# Mutating a minibinder against a polysaccharide lyase family 7 protein

The target is a polysaccharide lyase family 7 protein, or possibly one domain of it.

Target sequence: MLNLNTWNLFTLPLNGGAAETAPDDLRLLAAVGDEARNDYLRGVSAIGNLIFWACDNPNYTDHKADLPALGAFLKHTADMARAAEFMAGHLDALADDKEGDE

Starting binder: PPSRAQRVLARVFERAGELFEALEEDIDSPAFQAIDEDEIEELLDLLDEVEDEAARDPLAGAMYEPAISSLEYVRFRYRERRQ

This is the structural model for those sequences.
Amino acid sequence: MLNLNTWNLFTLPLNGGAAETAPDDLRLLAAVGDEARNDYLRGVSAIGNLIFWACDNPNYTDHKADLPALGAFLKHTADMARAAEFMAGHLDALADDKEGDE
Amino acid sequence: PPSRAQRVLARVFERAGELFEALEEDIDSPAFQAIDEDEIEELLDLLDEVEDEAARDPLAGAMYEPAISSLEYVRFRYRERRQ
């Protein structure tokens, strides 16, 4: 079993390693994907809240410097949340297929 | 076996993960200093080469934009940390 981390979530199904992975391990990796998706979305929600309060603060004047970094982060995080959701479903479906074959 | 598009995508995600780890190191560290922006551009070129193949494969197609996004974000963070 490879390390159960977010990057193995994306690489294992793409490099053929999922075919040689036990169904229980595929489900554990799918759970990593579900947790990652939730963490990404929770982070986006928290940042949205901070932006809301920052815009209400007349002392905040760094928005021009902050917006490019926030934009890059939010775009990447949203893309990764969608990818994690897809892979979690994909890994669960693979686990179901393997268990059904036995 | 994995298609060429799948192999390219797997390489991109693996490499992006390594680059994100390197970005967490001190700017003076060997890991950070080894980050090569030309490598990031070469990986983006590889993704472009497999775009049509990836679009025809449900797995590769779903991972295509996240792979691009990961490399673009690595590049953005690298440029930000350098200056």
């Amino acid at each position: 079993m490879l390390n159960l981390n977010t990057w193995n979530l994306f690489t294992l199904p793409l490099n053929g390693g999922a075919a040689e992975t036990a169904p229980d391990d595929l489900r554990l990796l799918a759970a990593v994907g579900d947790e990652a998706r939730n963490d990404y979305l929770r982070g986006v929600s928290a940042i949205g809240n901070l932006i809301f309060w920052a815009c209400d603060n007349p002392n905040y004047t760094d928005h021009k410097a902050d917006l490019p970094a926030l934009g890059a982060f939010l775009k990447h995080t949203a893309d990764m949340a969608r990818a994690a959701e897809f892979m979690a479903g994909h890994l669960d479906a693979l686990a179901d297929d393997k268990e059904g074959d036995e | 076996p994995p298609s060429r598009a799948q192999r390219v995508l797997a390489r991109v995600f693996e490499r992006a993960g390594e680059l994100f780890e390197a970005l967490e190191e001190d700017i003076d560290s060997p890991a950070f200093q080894a980050i090569d922006e030309d490598e990031i551009e070469e990986l983006l070129d590889l993704l472009d080469e497999v775009e049509d193949e990836a679009a025809r494969d449900p797995l590769a197609g779903a991972m295509y934009e996240p792979a691009i996004s990961s490399l673009e974000y690595v590049r953005f963070r690298y440029r930000e940390r350098r200056q």

All structures and binding outcomes here are computed predictions, and none has been measured in an experiment.

## A10L and F76Y

The starting design is the current lead. Its A10, on helix 1, touches target L14 and N15, while its F76, on helix 4, touches target P68, A69 and A72. Is the A10L/F76Y variant likely to gain or lose affinity?

It is predicted to lose affinity and is set aside. Binder L10 additionally reaches target T11, but Y76 keeps only target A69, and binder L9 and F13 leave target L14. The larger leucine may displace its neighbors, though either mutation could be responsible.

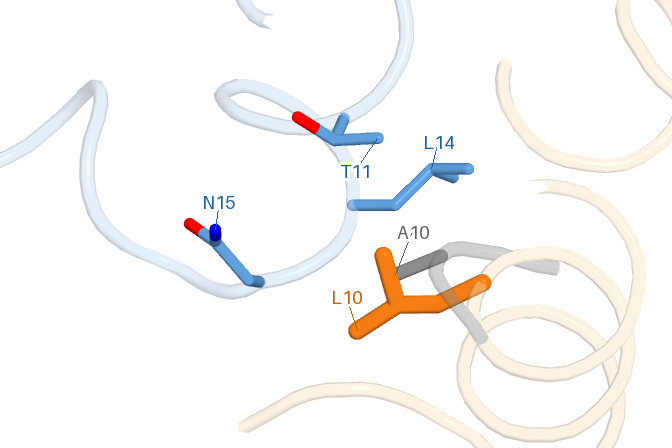
A10L beside target T11, L14 and N15, with the old side chain gray, the new one orange and target residues blue. The close-ups each come from a single predicted structure, whose polar contacts are dashed; the description keeps to bonds found in a majority of the models.

## L9F and E65M

Binder L9 rests on target L14, and binder E65 grazes target D79. What is the effect of L9F with E65M?

Negative, in the prediction, so the lead stays. The phenylalanine still meets target L14, the methionine only brushes target K75 and D79, and binder E72 gains a salt bridge to that lysine. These contacts do not explain the loss.

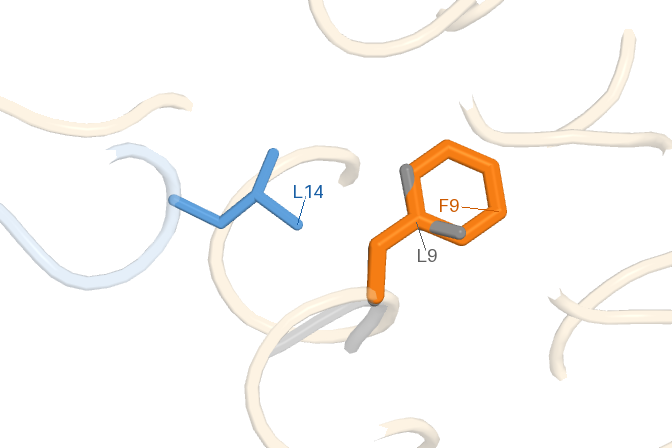
L9F beside target L14.

## Q6N, E21Q and S70Y

Binder Q6 touches target L14, E21 has no lasting contact, and S70 skims target W7, H76 and M80. Do Q6N, E21Q and S70Y strengthen binding?

Yes, predicted binding strengthens, and this variant becomes the current lead. Binder Y70 lies against target H76 and M80, N6 keeps target L14, and Q21 grazes target W7. The aromatic ring plausibly fills space that serine left open, but its contribution is not isolated.

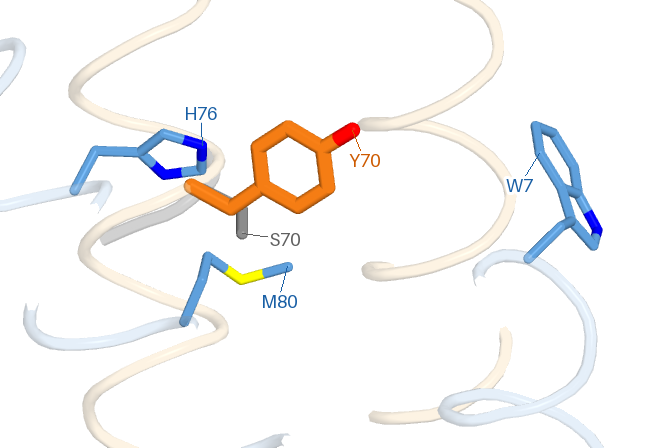
S70Y with target W7, H76 and M80.

## A10I and Y73E

Binder A10 sits against target L14 and N15, and binder Y73 against target A72, F73 and H76. How do A10I and Y73E alter the interaction?

The modelled interaction is greatly diminished, and the lead stands. The binder can no longer be placed reliably, so its contacts are unknown. Branched isoleucine may crowd helix 1, and glutamate probably replaces aromatic packing poorly.

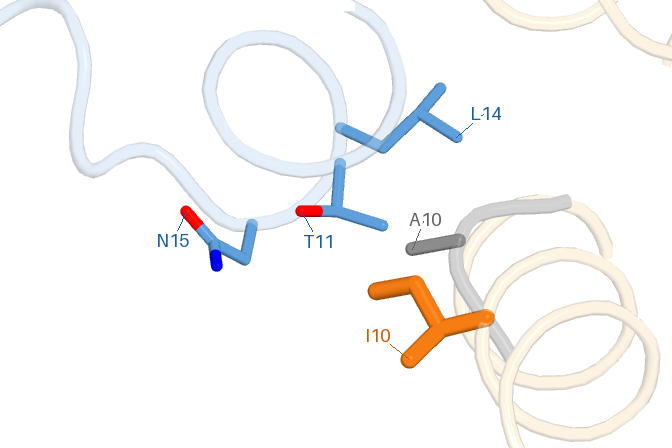
A10I with target T11, L14 and N15.

## M63G and F76E

On helix 4, binder M63 nestles among target F10, A83, F86 and M87, while binder F76 covers target P68, A69 and A72. Do M63G and F76E make the association less stable?

Yes, it is predicted to be far less stable, and neither mutation is kept. Binder G63 scarcely reaches target F10, and E76 has no steady partner. Both nonpolar patches lose their cover, which likely explains the drop; glycine may also loosen the helix.

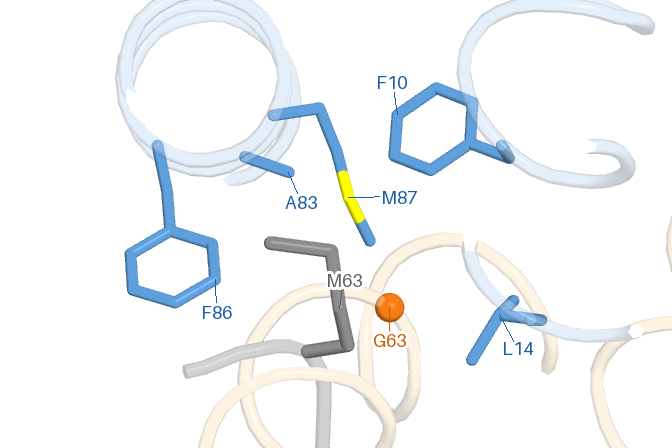
M63G with target F10, L14, A83, F86 and M87.

## P2F and S69L

Binder P2, in a loop, touches target N15, and binder S69 hydrogen-bonds to target D79. Is binding preserved, improved or reduced following P2F and S69L?

Predicted binding is sharply reduced, leaving the lead unchanged. No dependable bound arrangement emerges. Leucine's side chain cannot hydrogen-bond to aspartate, a plausible cause, although P2F may contribute.

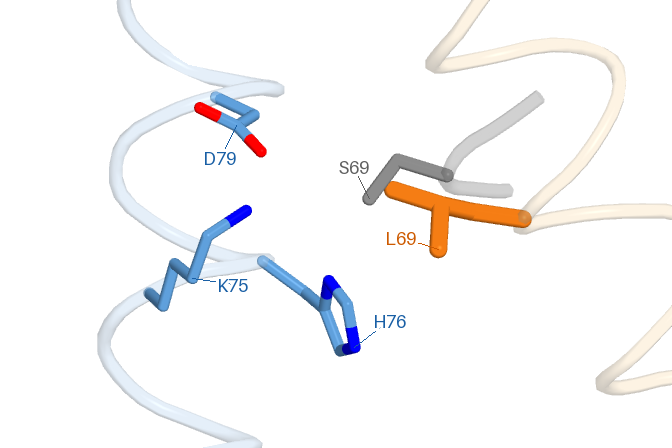
S69L with target K75, H76 and D79.

## A62M and M63Q

Binder A62 touches target F86, and neighboring M63 contacts target F10, A83, F86 and M87. Should the A62M/M63Q variant gain or lose affinity?

It is expected to lose a great deal and is dropped. Binder M62 retains target F86. Binder Q63 hydrogen-bonds to the backbone of target A83 and touches target M87, but loses both phenylalanines. The new bond apparently cannot make up for the lost hydrophobic packing.

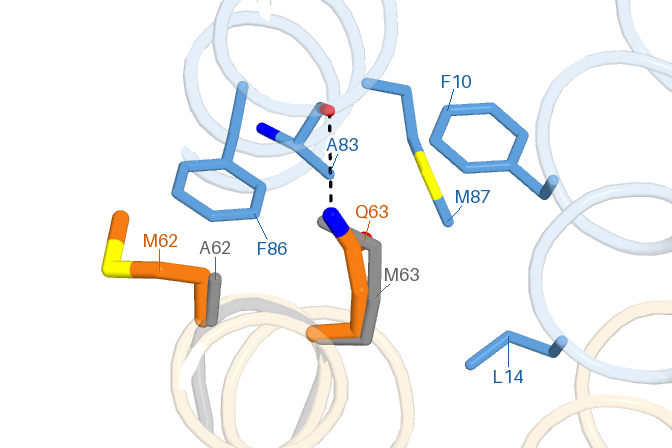
A62M and M63Q with target F10, L14, A83, F86 and M87.

## E14Y and G17P

On helix 1, binder E14 leans on target W7, which binder G17 only brushes. What, is the effect of E14Y with G17P?

Positive, by prediction, and both mutations join the current lead. Binder Y14 and P17 press against target W7, and Y14 also makes a backbone hydrogen bond with it. Proline often disrupts helices, but here the two rings may give tryptophan a better nonpolar surface.

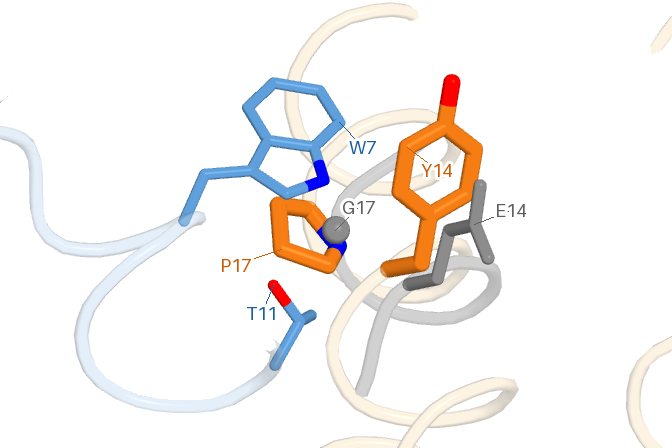
E14Y and G17P with target W7 and T11.

## R7E and L59I

Binder R7 grazes target L14, while binder L59 contacts target P13, L14, F86 and M87. Does combining R7E with L59I strengthen binding?

No, computed binding weakens, so the lead remains. Binder E7 has no steady contact, and I59 trades target P13 for H90. Binder A10 also loses target N15, and binder F13 loses target L14. Isoleucine's different branching may disturb this cluster, though the charge reversal could matter too.

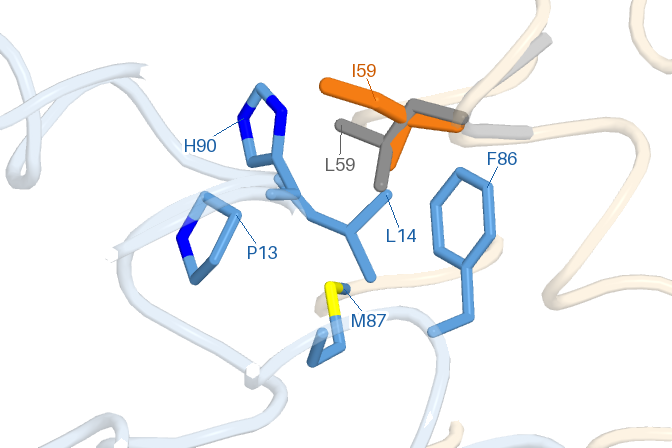
L59I with target P13, L14, F86, M87 and H90.

## N6F, P58W and S69W

Binder N6 touches target L14, P58 skims target F86, and S69 hydrogen-bonds to target D79. How do N6F, P58W and S69W change the interaction?

The predicted interaction is much diminished, and all three are discarded. The binder's placement is uncertain. Tryptophan may be too bulky for the serine's site, though the other two large rings could also interfere.

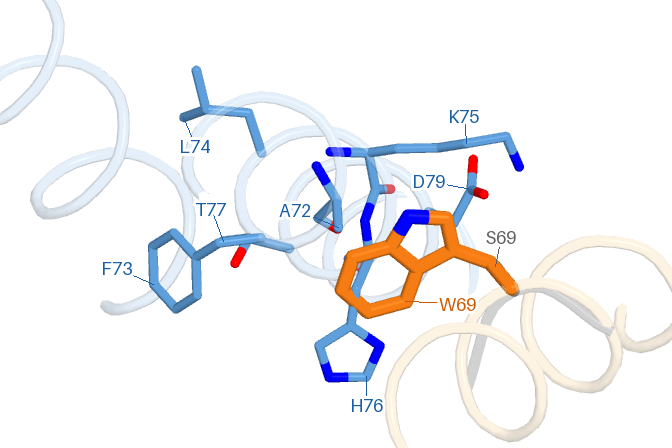
S69W, overlaid on the lead's pose, with target residues including K75, H76 and D79.

## L9Y and Y73R

Binder L9 meets target L14, and binder Y73 lies across target A72, F73 and H76. Do L9Y and Y73R destabilize the association?

Yes, severely in the prediction, so the lead holds. There is no trustworthy complex to inspect. Both charges have now fared badly at binder position 73, suggesting that its aromatic ring matters, though each came with another mutation.

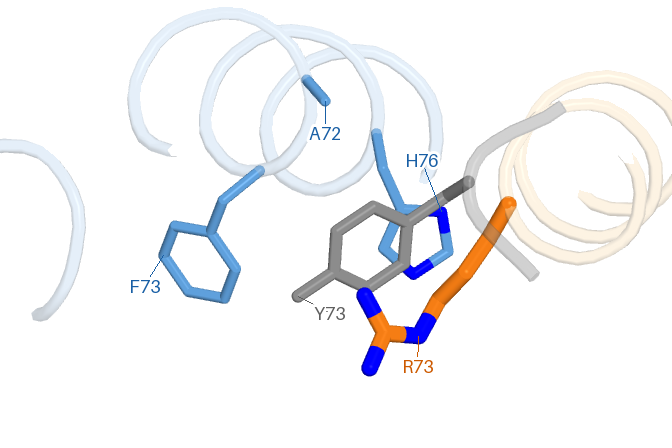
Y73R, overlaid on the lead's pose, with target A72, F73 and H76.

## M63Q, S69D and Y70V

Binder M63 contacts target F10, A83, F86 and M87, S69 bonds to target D79, and Y70 covers target H76 and M80. Is binding preserved, improved or reduced after M63Q, S69D and Y70V?

Modelled binding is greatly reduced, and the variant is dropped. Its position on the target is unresolved. The new aspartate may repel target D79, while glutamine and valine probably offer less nonpolar packing.

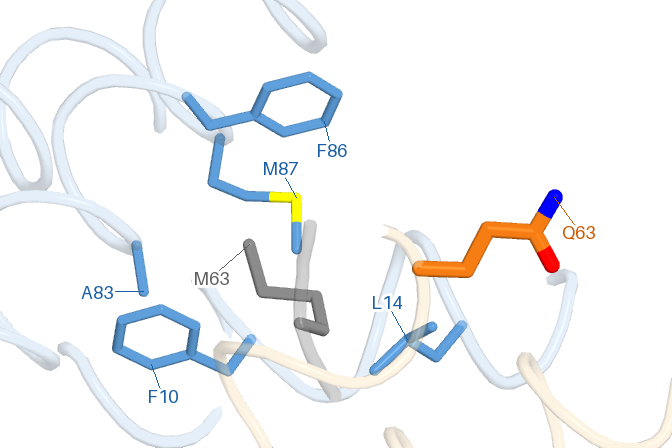
M63Q, overlaid on the lead's pose, with target F10, L14, A83, F86 and M87.

## A10V and Q21L

Binder A10 touches target L14 and N15, and binder Q21 now rests on target W7. Is affinity likely to rise or fall with A10V and Q21L?

It is predicted to fall steeply, so neither is kept. Binder L21 retains target W7, and V10 adds target T11. Binder N6 gains a hydrogen bond to the backbone of target L14, but binder F13 loses that leucine. Every enlargement of A10 has accompanied a loss, hinting at limited room.

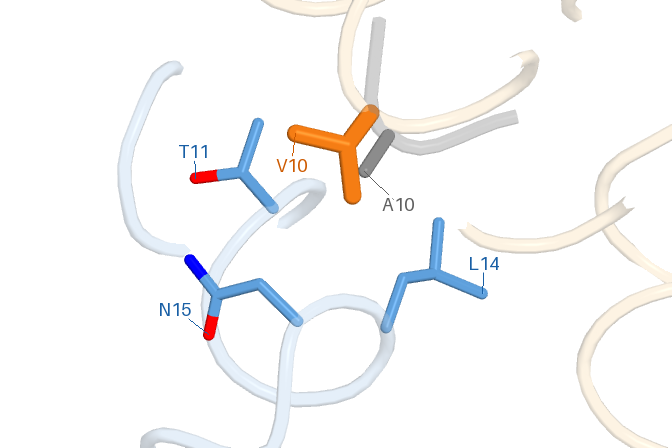
A10V with target T11, L14 and N15.

## F20Q and E24D

Binder F20 and E24, on helix 1, have no persistent target contact in the current lead. How do F20Q and E24D affect binding?

Positively, in the prediction, making this variant the current lead. Neither new residue holds a target contact, but binder S69 now touches target K75, and binder E72 forms a salt bridge with it. The benefit may be indirect. That bridge also appeared in the losing L9F/E65M variant, so it does not guarantee a gain.

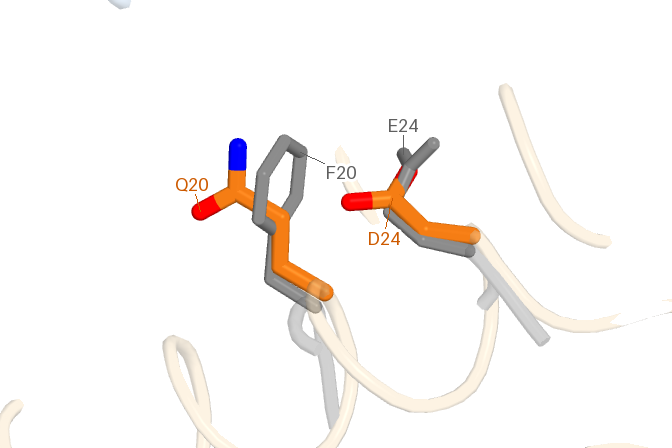
F20Q and E24D, with no target residue near enough to draw.

## F13L and E18D

Binder F13 sits among target F10, L14 and M80, and binder E18 lies against target W7. Do F13L and E18D strengthen binding?

No, predicted binding becomes much weaker, and the lead is retained. No reliable docking position is found. Both side chains shrink and may no longer reach their partners.

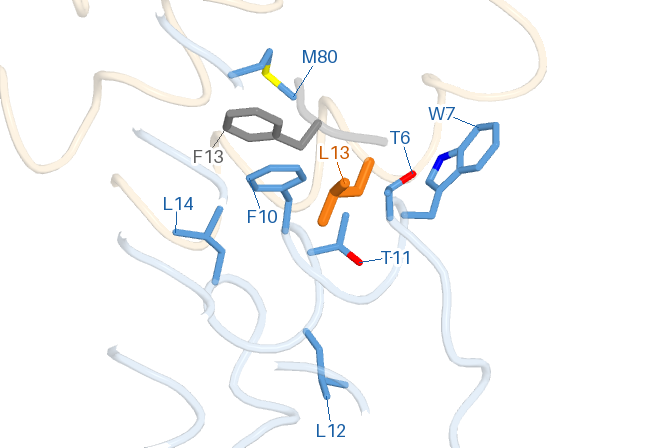
F13L, overlaid on the lead's pose, with target residues including W7, F10, L14 and M80.

## F13W and E65D

Binder F13 again starts against target F10, L14 and M80, while binder E65 brushes target D79. How do F13W and E65D alter the interaction?

The computed interaction is diminished, and the lead stays. Binder W13 exchanges target L14 for A83, and D65 has no lasting contact. Binder Y14 loses its packing against target W7, and binder M63 loses target L14 and F86. The larger ring may push these neighbors out of place.

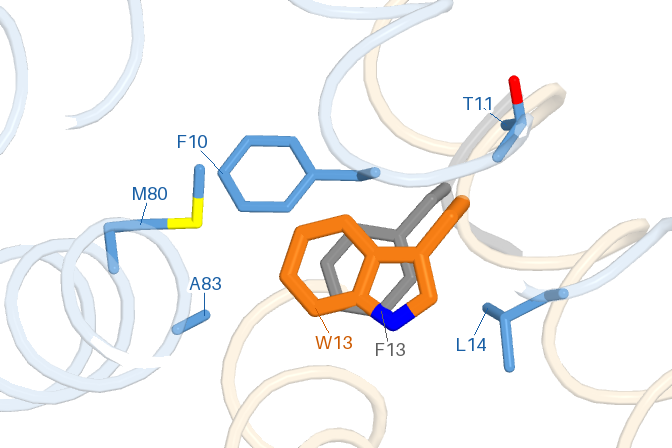
F13W with target F10, T11, L14, M80 and A83.

## What this target wants from a binder

The best design carries Q6N, E14Y, G17P, F20Q, E21Q, E24D and S70Y, and is predicted to bind far better than the start, with a confidently modelled interface.

Final binder: PPSRANRVLARVFYRAPELQQALDEDIDSPAFQAIDEDEIEELLDLLDEVEDEAARDPLAGAMYEPAISYLEYVRFRYRERRQ

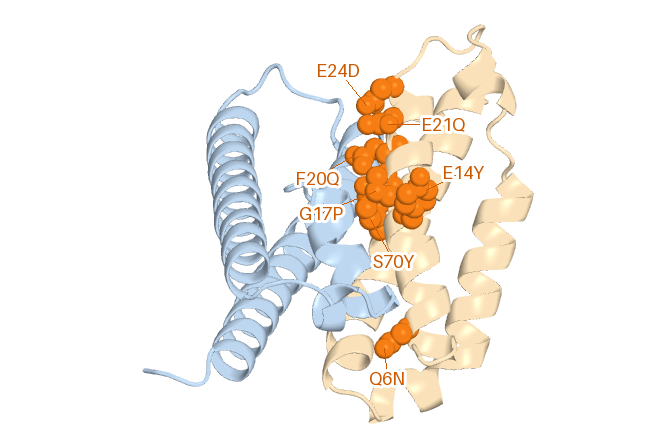
The final complex, with the target pale blue, the binder pale orange and the changed side chains as orange spheres.

The predictions favor a largely nonpolar face on binder helix 4. Leucine at 59 and methionine at 63 cover the patch around target F86 and M87. Aromatic rings follow: Y70 against target H76 and M80, Y73 against target A72, F73 and H76, and F76 against target P68, A69 and A72. Among them, small, polar S69 hydrogen-bonds to target D79, and E72 pairs with target K75.

On binder helix 1, they favor a small alanine at 10 beside target L14, phenylalanine at 13 against target F10, L14 and M80, and Y14, P17, E18 and Q21 around target W7. Positions 20 and 24 can be polar.

They disfavor enlarging binder A10, resizing F13, replacing S69 with a bulky or acidic residue, removing M63's hydrophobic side chain, and placing a charge at 73 or 76. Because every variant combines mutations, these preferences for individual positions remain inferences.